# Mutating a nanobody against a YlxR domain-containing protein

The target is a YlxR domain-containing protein from Chloroflexota: MYQTKHIPIRTCVGCGAKEPQKNFIKIIRTKEKSIVIKLNNISDKDKSEGRSVYLCRSFNCWTEAIKKGKIERNIKANLSDKDKIIISEYMAKYRL

The starting nanobody, numbered sequentially along its chain, is: DVQLVESGGGLVNPGGSLRLSCAASGRYFEDLSMGWFRQAPGKEREFVVAILFNDRTYDAVSLEGRFTISRDNAKNTVYLQINSLRPEDTAVYYCASSSTVRISGPENPGHYDYWGQGTLVTVSS

Computed backbone of the complex, before any changes:
């Protein structure tokens, strides 16, 4: 008898890909109403909590998700134009 | 884990300048938010200046632009340039780092997960 170890699977809010959580970035609206991006494997000291979404490391996934309102729907809040610009600047590193 | 080591503090004359350094360890240095905070005797820790992943900087308006943050990603080092020093700038200065890519709220000390031990700046009166 053998059981495989469960690895958390998440869905990219932009493209719908289903992958291990470690393959995504996570955008969080914290309880203090600030926005952060959590990268896996930085530190276990990060205690950011709040509503969140997962995205591929892909500029296109970000732009599709924000265009279709999927980010704001999942975090239950509007992103300011300033926050959208700053997130887009970060995600631009994943443009091919 | 991130380790932060400040240096460059000391005694300076009013009107002088000083540059503090903060050597950081860890992955994703260029993605993380870095900040400088200070604490004068008997006062709460206050925000001085921060730098985000995109090199956008944020400074406390009350400090009138006398404090400038910069970053050298090749050396994993953050700098604080302090100009036109005044006796009220006497404080312990702390380097801080987030463990996330901050989009907003860089002035809040609760948004930083790692802190250096601090370096004392004394401006003679």
């Amino acid at each position: 008898m053998y059981q495989t170890k469960h690895i958390p699977i998440r869905t990219c809010v932009g493209c719908g890909a289903k992958e291990p959580q470690k393959n995504f970035i996570k955008i969080i609206r914290t309880k203090e109403k600030s926005i952060v991006i959590k990268l896996n494997n930085i530190s276990d000291k990060d205690k950011s909590e709040g509503r969140s979404v997962y995205l591929c490391r892909s500029f296109n996934c970000w732009t599709e998700a924000i265009k279709k309102g999927k980010i704001e729907r999942n975090i239950k809040a509007n992103l300011s134009d300033k926050d959208k610009i700053i997130i887009s600047e970060y995600m631009a590193k994943y443009r091919l | 884990d991130v380790q932060l080591v400040e240096s460059g503090g000391g005694l300076v004359n009013p009107g002088g300048s000083l540059r503090l350094s903060c050597a950081a360890s860890g992955r994703y240095f260029e993605d993380l938010s870095m900040g400088w905070f200070r604490q004068a005797p008997g006062k709460e820790r206050e925000f001085v200046v921060a730098i985000l992943f995109n090199d956008r900087t944020y400074d406390a308006v009350s400090l009138e632009g006398r404090f400038t943050i910069s970053r050298d990603n090749a050396k994993n080092t953050v700098y604080l340039q302090i100009n036109s020093l005044r006796p009220e700038d006497t404080a312990v200065y702390y380097c801080a780092s987030s463990s996330t890519v901050r989009i907003s709220g860089p002035e809040n000390p609760g948004h930083y997960d790692y802190w250096g031990q601090g370096t004392l700046v004394t401006v003679s009166s």

All structures and effects on binding here are a prediction model's informed guesses, not measurements.

## 1. Tyr58Asn

The first candidate replaces Tyr58 in the nanobody's CDR2, which only grazes Lys82 and Ile86 on a target helix. The model's output for Tyr58Asn is severely impaired binding, with no reliable placement of the nanobody. Such light contacts hardly explain the loss; perhaps the aromatic ring also supports the nanobody's own loops. The starting design stays.

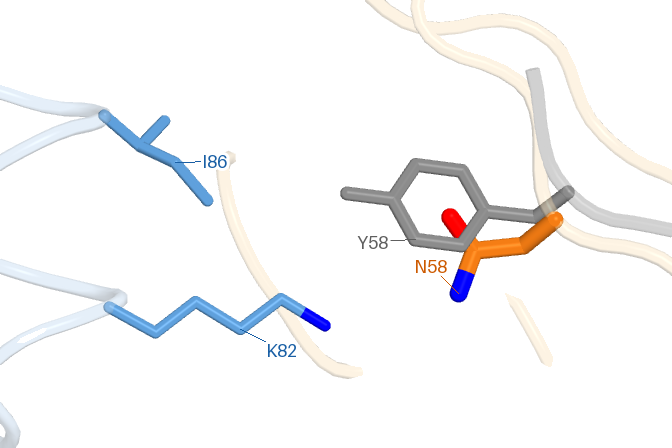
Tyr58Asn beside target Lys82 and Ile86, with the old side chain in gray, the new one in orange and target residues in blue. Dashes in these pictures mark polar contacts in a single prediction; a bond that most other predictions lack is treated as absent in the text.

## 2. Asp55Gly

Asp55, also in CDR2, has no lasting contact with the target. Taken on its own, Asp55Gly appears to favor binding strongly in the prediction, and it becomes the best design so far. Gly55 makes no contact either, but Ile103 in CDR3 now reaches target Val36. The benefit is presumably indirect: glycine may ease the CDR2 turn, or removing a negative charge may help near target Glu89.

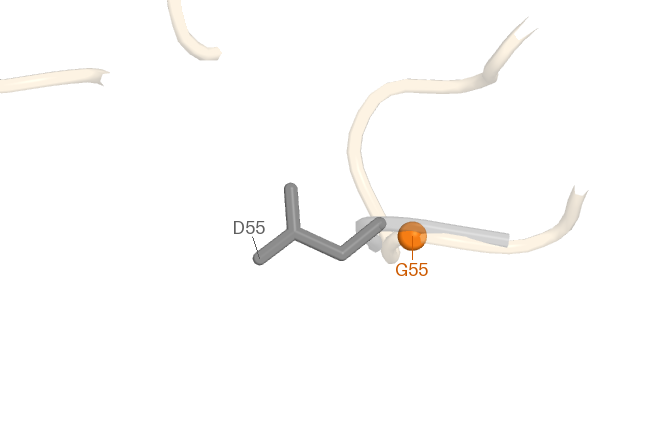
Asp55Gly, with no target residue close enough to be drawn.

## 3. Leu32His + Phe53Glu + Arg56Tyr + Tyr58Asn

In CDR1, Leu32 touches target Ile42. CDR2 faces the target helix: Phe53 lies against Ile86, Glu89 and Tyr90, Arg56 touches Ile86 and salt-bridges Glu89, and Tyr58 now hydrogen-bonds to Lys82.

Under these mutations, predicted affinity drops steeply, and no convincing complex forms. Glu53 would put a carboxylate on a largely nonpolar patch beside target Glu89, but Tyr58Asn was already damaging alone, so the blame cannot be apportioned.

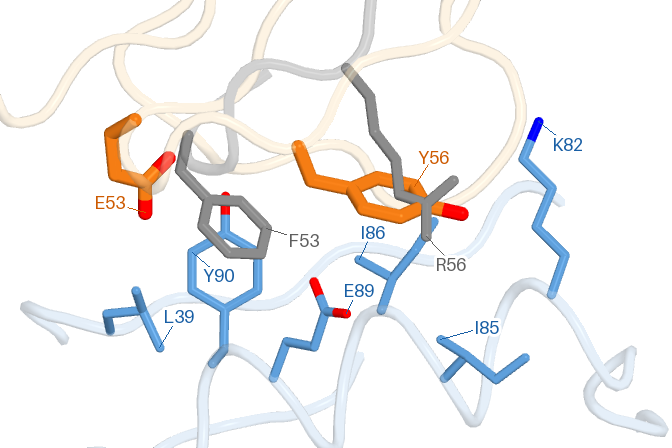
Phe53Glu and Arg56Tyr, with target residues including Lys82, Ile86, Glu89 and Tyr90.

## 4. Asn108Thr

Asn108 sits in CDR3 and does not steadily touch the target. After Asn108Thr, computed affinity is much lower, so the Asp55Gly design stays.

Thr108 remains off the interface, yet contacts change elsewhere. The nanobody's Asp31, Ser99 and Thr100 gain hydrogen bonds, while Val101, Arg102 and Ile103 lose touch with target Leu39, Ser34 and Val36, respectively. The loop may settle differently, though this exchange does not clearly explain the size of the drop.

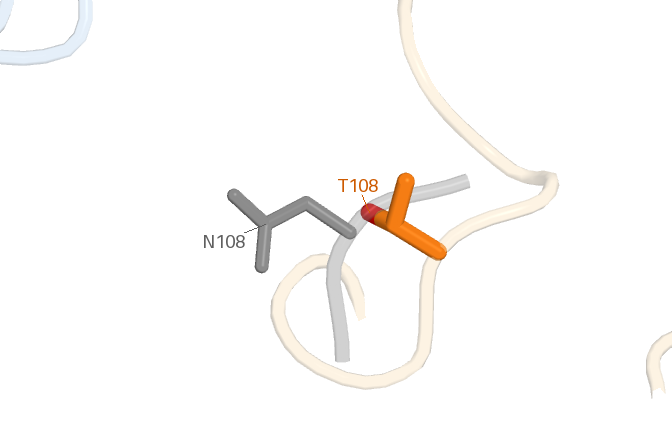
Asn108Thr, with no target residue near enough to show.

## 5. Thr100Gly + Val101Thr + Ile103Leu + Asp113Pro

Here CDR3 runs along a target strand. Thr100 touches target Val36 and Asp46, and Asp113 brushes Lys45. Val101 and Ile103 form backbone hydrogen bonds with target Ile37 and Ile35, their side chains resting on nonpolar surface from strand and helix.

This variant probably binds far less strongly; the model cannot dock it with confidence. Glycine could loosen the strand pairing and threonine brings a hydroxyl to a greasy site, but neither is tested separately.

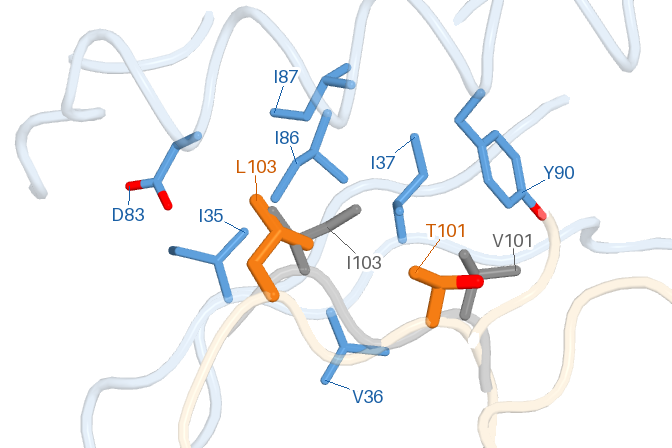
Ile103Leu and Val101Thr, with target Ile35, Val36, Ile37, Asp83, Ile86, Ile87 and Tyr90.

## 6. Arg27Lys + Phe53Tyr + Asn54Leu + Arg56Tyr

Arg27 in CDR1 skims target Asn41. In CDR2, Phe53 covers the helix, while Asn54 and Arg56 hold target Glu89 through a hydrogen bond and a salt bridge.

The variant shows much poorer predicted binding and has no dependable pose. Stripping Glu89 of both polar partners is one possible cause, and crowding from the new tyrosines is another.

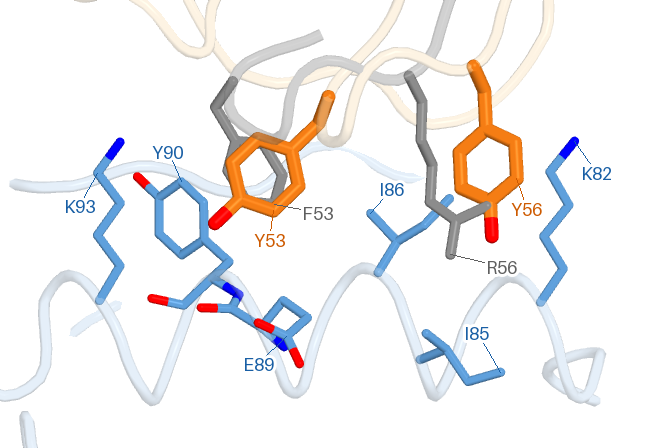
Phe53Tyr and Arg56Tyr, with target residues including Ile86, Glu89, Tyr90 and Lys93.

## 7. Arg56Thr + Thr100Val + Pro109Glu

This candidate changes Arg56, with its contacts to target Ile86 and Glu89; Thr100, which touches target Val36 and Asp46; and Pro109, a CDR3 residue off the interface. The model reports improved binding, and all three mutations join the best design so far.

Thr56 and Glu109 make no persistent contact, so the salt bridge is dispensable here. Val100 keeps threonine's partners and adds target Lys38, while Val101 loses target Leu39. Valine preserves the branched shape that suits a strand and is more hydrophobic, which may help, although the gain belongs to the set.

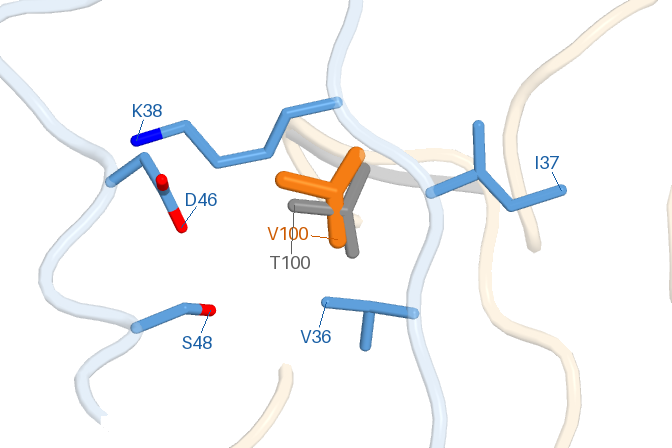
Thr100Val, with target Val36, Ile37, Lys38, Asp46 and Ser48.

## 8. Asp31Ser + Val100Arg + Ile103Arg + His111Tyr

Asp31 in CDR1 touches target Tyr90 and salt-bridges Lys93. Val100 and Ile103 lie along the target strand, and His111 in CDR3 grazes target Glu32 and Ser34.

Taken together, these mutations appear to disfavor binding heavily, leaving the model without a credible complex. Burying arginine among the target isoleucines around position 103 would be costly, and the lost salt bridge may add to that.

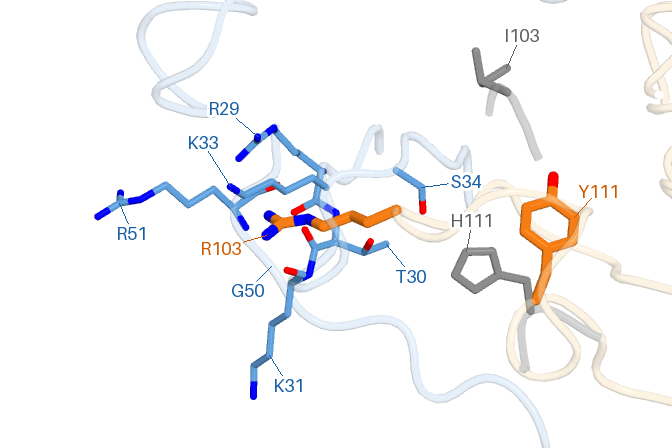
Ile103Arg and His111Tyr laid onto the earlier design's pose, with target residues including Arg29, Lys31, Lys33 and Ser34.

## 9. Ser99Thr + Ile103Val + His111Ser

In CDR3, Ser99 touches target Asp46, Ile103 sits between the target's strand and helix, and His111 lies at the rim. Under these mutations, predicted affinity holds roughly steady, and the best design so far is unchanged.

Val103 keeps the backbone bond to target Ile35 and all its neighbors except Val36. Thr99 and Ser111 make no stable contact, and Arg102 loses its hydrogen bond to target Ser34. Valine seems sufficient for this hydrophobic site.

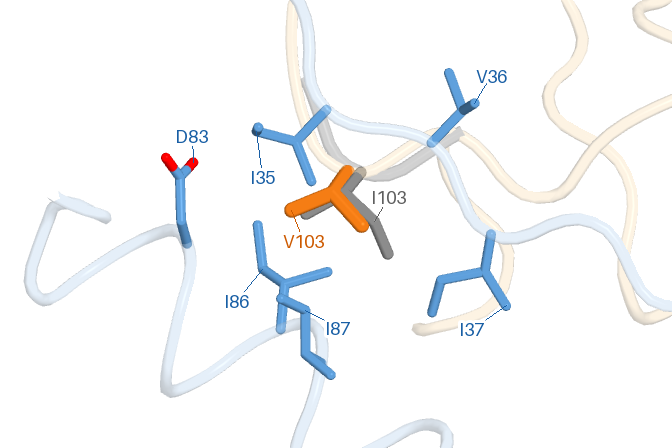
Ile103Val, with target Ile35, Val36, Ile37, Asp83, Ile86 and Ile87.

## 10. Phe53Val + Ser99Asn + Val101Tyr + His111Gln

The nanobody's Phe53 and Val101 both touch target Tyr90, and Val101 also pairs with Ile37. Ser99 meets target Asp46, while His111 is peripheral.

After these mutations, modelled affinity is far lower, with no trustworthy pose. Valine at 53 may cover too little of the helix, while tyrosine at 101 may be too bulky to let the backbones pair.

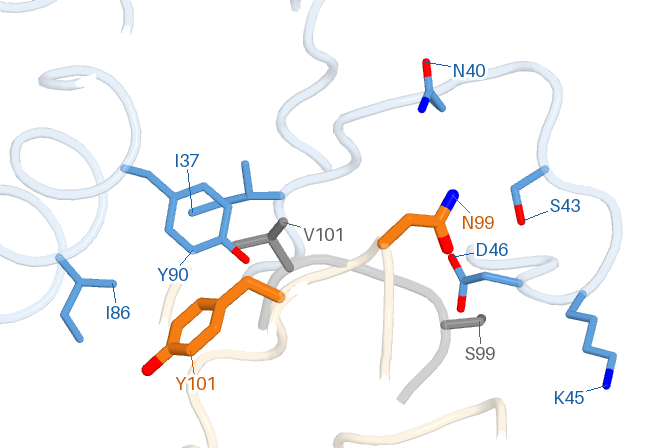
Val101Tyr and Ser99Asn, with target residues including Ile37, Lys45, Asp46 and Tyr90.

## 11. Ser99Pro + Ile103Val + Gly110Ser

Ser99, beside target Asp46, and Ile103, against the strand and helix, change along with Gly110, a CDR3 residue that makes no regular contact. This variant probably binds much less strongly.

The contacts say little about why: Pro99 still touches target Asp46, Ser110 stays clear, and Val103 behaves as in candidate 9. Since that valine was tolerated there, I suspect backbone strain from adding proline or removing glycine.

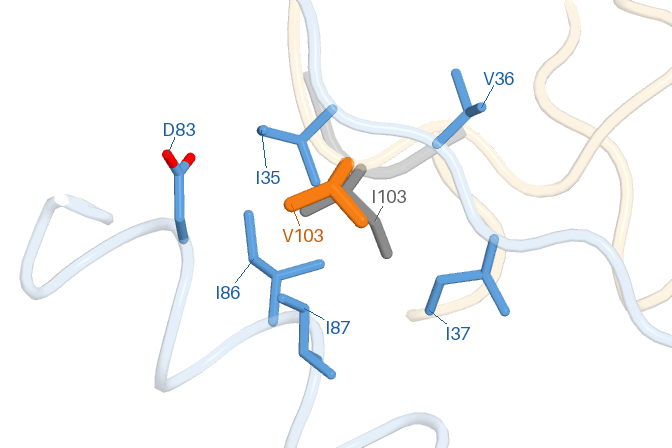
Ile103Val among target Ile35, Val36, Ile37, Asp83, Ile86 and Ile87.

## 12. Ser99Asn + Ile103Val + Ser104Arg

Alongside Ser99 and Ile103, this candidate changes Ser104, which hydrogen-bonds to the backbone of target Ile35 and continues the strand pairing. The variant shows poorer predicted binding.

Arg104 gains a salt bridge to target Asp83 and a hydrogen bond to the Lys33 backbone, but gives up serine's bonds to Ile35. Asn99 leaves target Asp46 and just brushes Ile42, and the nanobody's Leu52 and Tyr114 lose target Ile86 and Lys45. The new polar contacts apparently do not repay these losses.

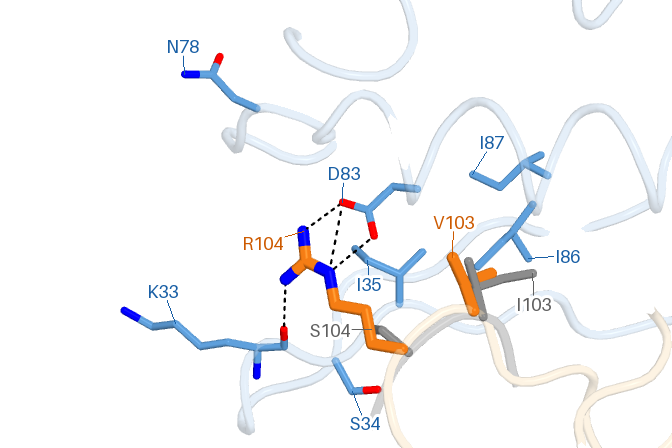
Ile103Val and Ser104Arg, with target residues including Lys33, Ile35, Asp83 and Ile86.

## 13. Asn54Leu + Tyr58Met + Ile103Phe + Tyr114Leu

Asn54 and Tyr58 hydrogen-bond to target Glu89 and Lys82, Ile103 pairs with target Ile35, and Tyr114 in CDR3 leans on target Lys45. The model returns greatly impaired binding.

The nanobody shifts on the target. Phe103 still touches target Ile37, Ile86 and Ile87 but loses the backbone bond, as though the ring props the strands apart. Leu54 touches Glu89 without hydrogen bonding, and Met58 and Leu114 lose contact, so several causes are plausible.

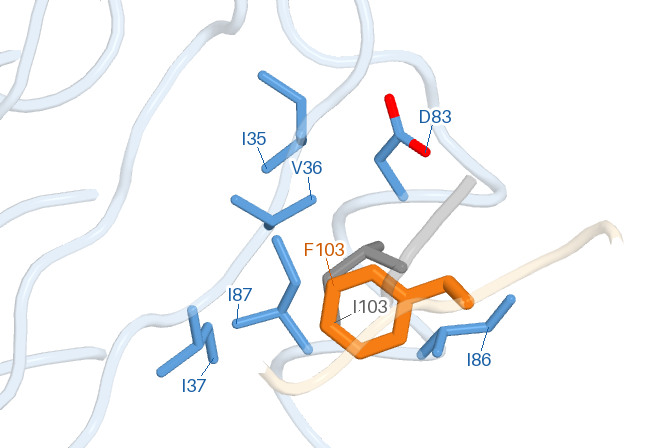
Ile103Phe, with target Ile35, Val36, Ile37, Asp83, Ile86 and Ile87.

## 14. Ser99Leu

This time Ser99, next to target Asp46, changes alone. Taken on its own, Ser99Leu appears to disfavor binding sharply in the prediction, and it is dropped.

Leu99 touches target Lys45 instead, while Val100 loses target Asp46 and Ile103 loses Val36. A large nonpolar side chain against this charged loop probably nudges CDR3 out of place. That fits the earlier candidates, where only small, polar threonine was tolerated here.

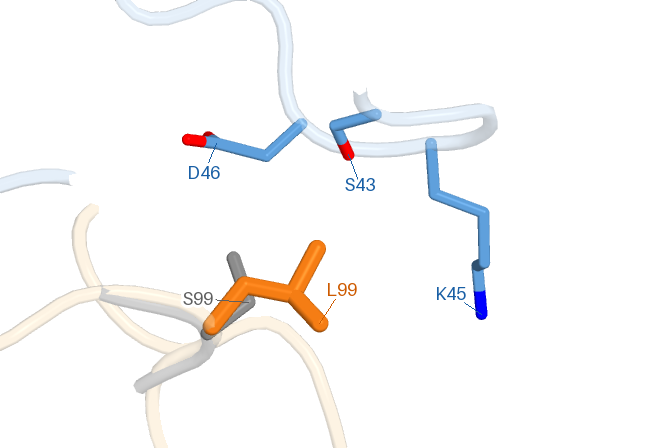
Ser99Leu beside target Ser43, Lys45 and Asp46.

## 15. Glu30Ser + Ile103Val + Asn108Thr + His111Ser

Glu30 in CDR1 and Asn108 have no sustained target contact, Ile103 occupies the hydrophobic site, and His111 grazes target Glu32 and Ser34. Under these mutations, predicted affinity goes up, making this the best design so far.

Val103 keeps its backbone bond, and the other new residues stay off the target. Asp31 gains a hydrogen bond to target Tyr90, and Arg102 takes over the contact with Val36, while Leu52 leaves Ile86 and Tyr58 no longer rests against Lys82. No single mutation can be credited. Asn108Thr was harmful alone in an earlier background, so its effect may depend on context.

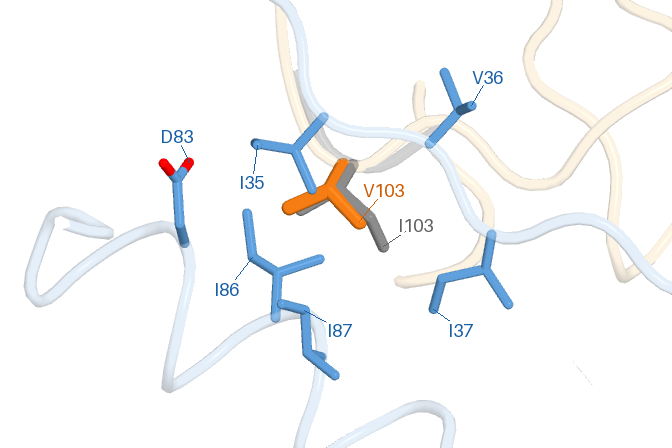
Ile103Val, with target Ile35, Val36, Ile37, Asp83, Ile86 and Ile87 around it.

## 16. Asn54Gln + Tyr58Gly + Val101Gly + Gly105Asn

Asn54 and Tyr58 hydrogen-bond to the target helix, Val101 meets target Ile37 and Tyr90, and Gly105 in CDR3 lightly touches target Ser34. After these mutations, expected affinity is much lower, and the model finds no convincing pose.

Glycine at 101 would remove a hydrophobic contact and loosen the paired backbone. Losing Tyr58, as in candidate 1, could also be enough.

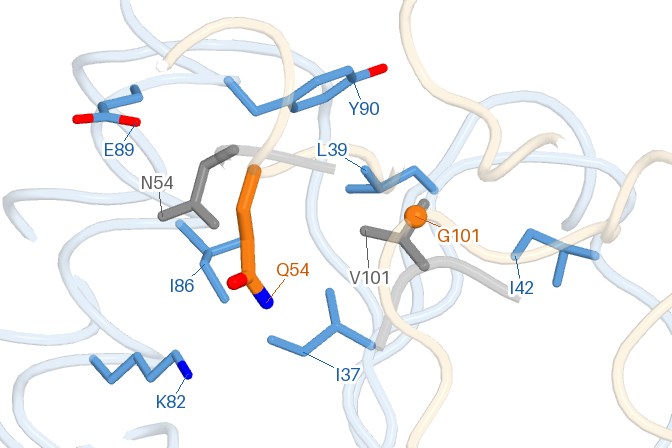
Val101Gly and Asn54Gln, with target residues including Ile37, Ile86, Glu89 and Tyr90.

## 17. Tyr28Asn + Ser99Asn + Tyr112Phe

Tyr28 in CDR1 lies against target Asn41 and Ile42 and hydrogen-bonds to the Asn41 backbone. Ser99 skims the same loop, and Tyr112 in CDR3 is off the interface. This variant probably binds far less strongly.

Asn28 only brushes target Leu39, Asn99 only Lys47, and Phe112 makes no contact. Tyr114 also loses target Ser43 and Lys45. The likeliest reading is that the nanobody lets go of this loop.

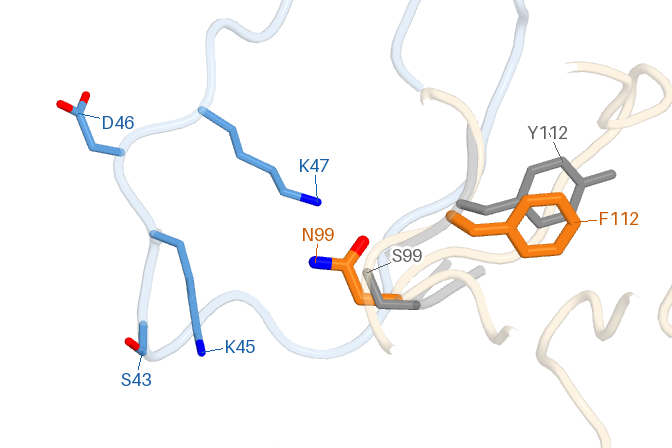
Ser99Asn and Tyr112Phe, with target Ser43, Lys45, Asp46 and Lys47.

## What this target wants

The best design overall is candidate 15, predicted to bind far better than the start and modelled with a confident interface. It carries Glu30Ser + Asp55Gly + Arg56Thr + Thr100Val + Ile103Val + Asn108Thr + Pro109Glu + His111Ser.

Its sequence is: DVQLVESGGGLVNPGGSLRLSCAASGRYFSDLSMGWFRQAPGKEREFVVAILFNGTTYDAVSLEGRFTISRDNAKNTVYLQINSLRPEDTAVYYCASSSVVRVSGPETEGSYDYWGQGTLVTVSS

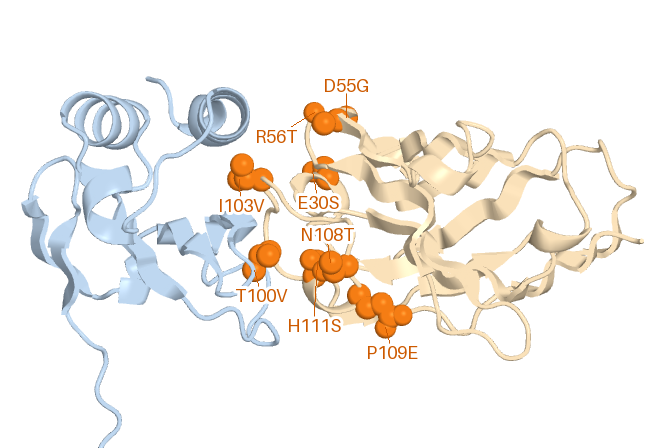
The final complex, with the target in pale blue, the nanobody in pale orange and side chains that differ from the start as orange spheres.

The predictions favor a CDR3 that pairs with the target strand at Ile35 and Ile37 through the backbones of residues 101, 103 and 104. They favor compact, branched hydrophobic side chains there, with valine at 100 and 101 and valine or isoleucine at 103, flanked by serine at 99 and 104.

On the target helix, the favored design keeps the Phe53 ring over Ile86 and Tyr90, with polar partners around it: Asn54 for Glu89, Tyr58 for Lys82 and Asp31 for Lys93. Tyr28 and Tyr114 hold the target loop from Asn41 to Lys45. Away from the contacts, glycine at 55 gives the clearest single predicted gain.

The predictions argue against leucine at 99 and asparagine at 58, each tested alone. Less certainly, since these changes came in groups, they disfavor bulky or charged residues along the paired strand, glycine within it, and removal of the contacting aromatic rings.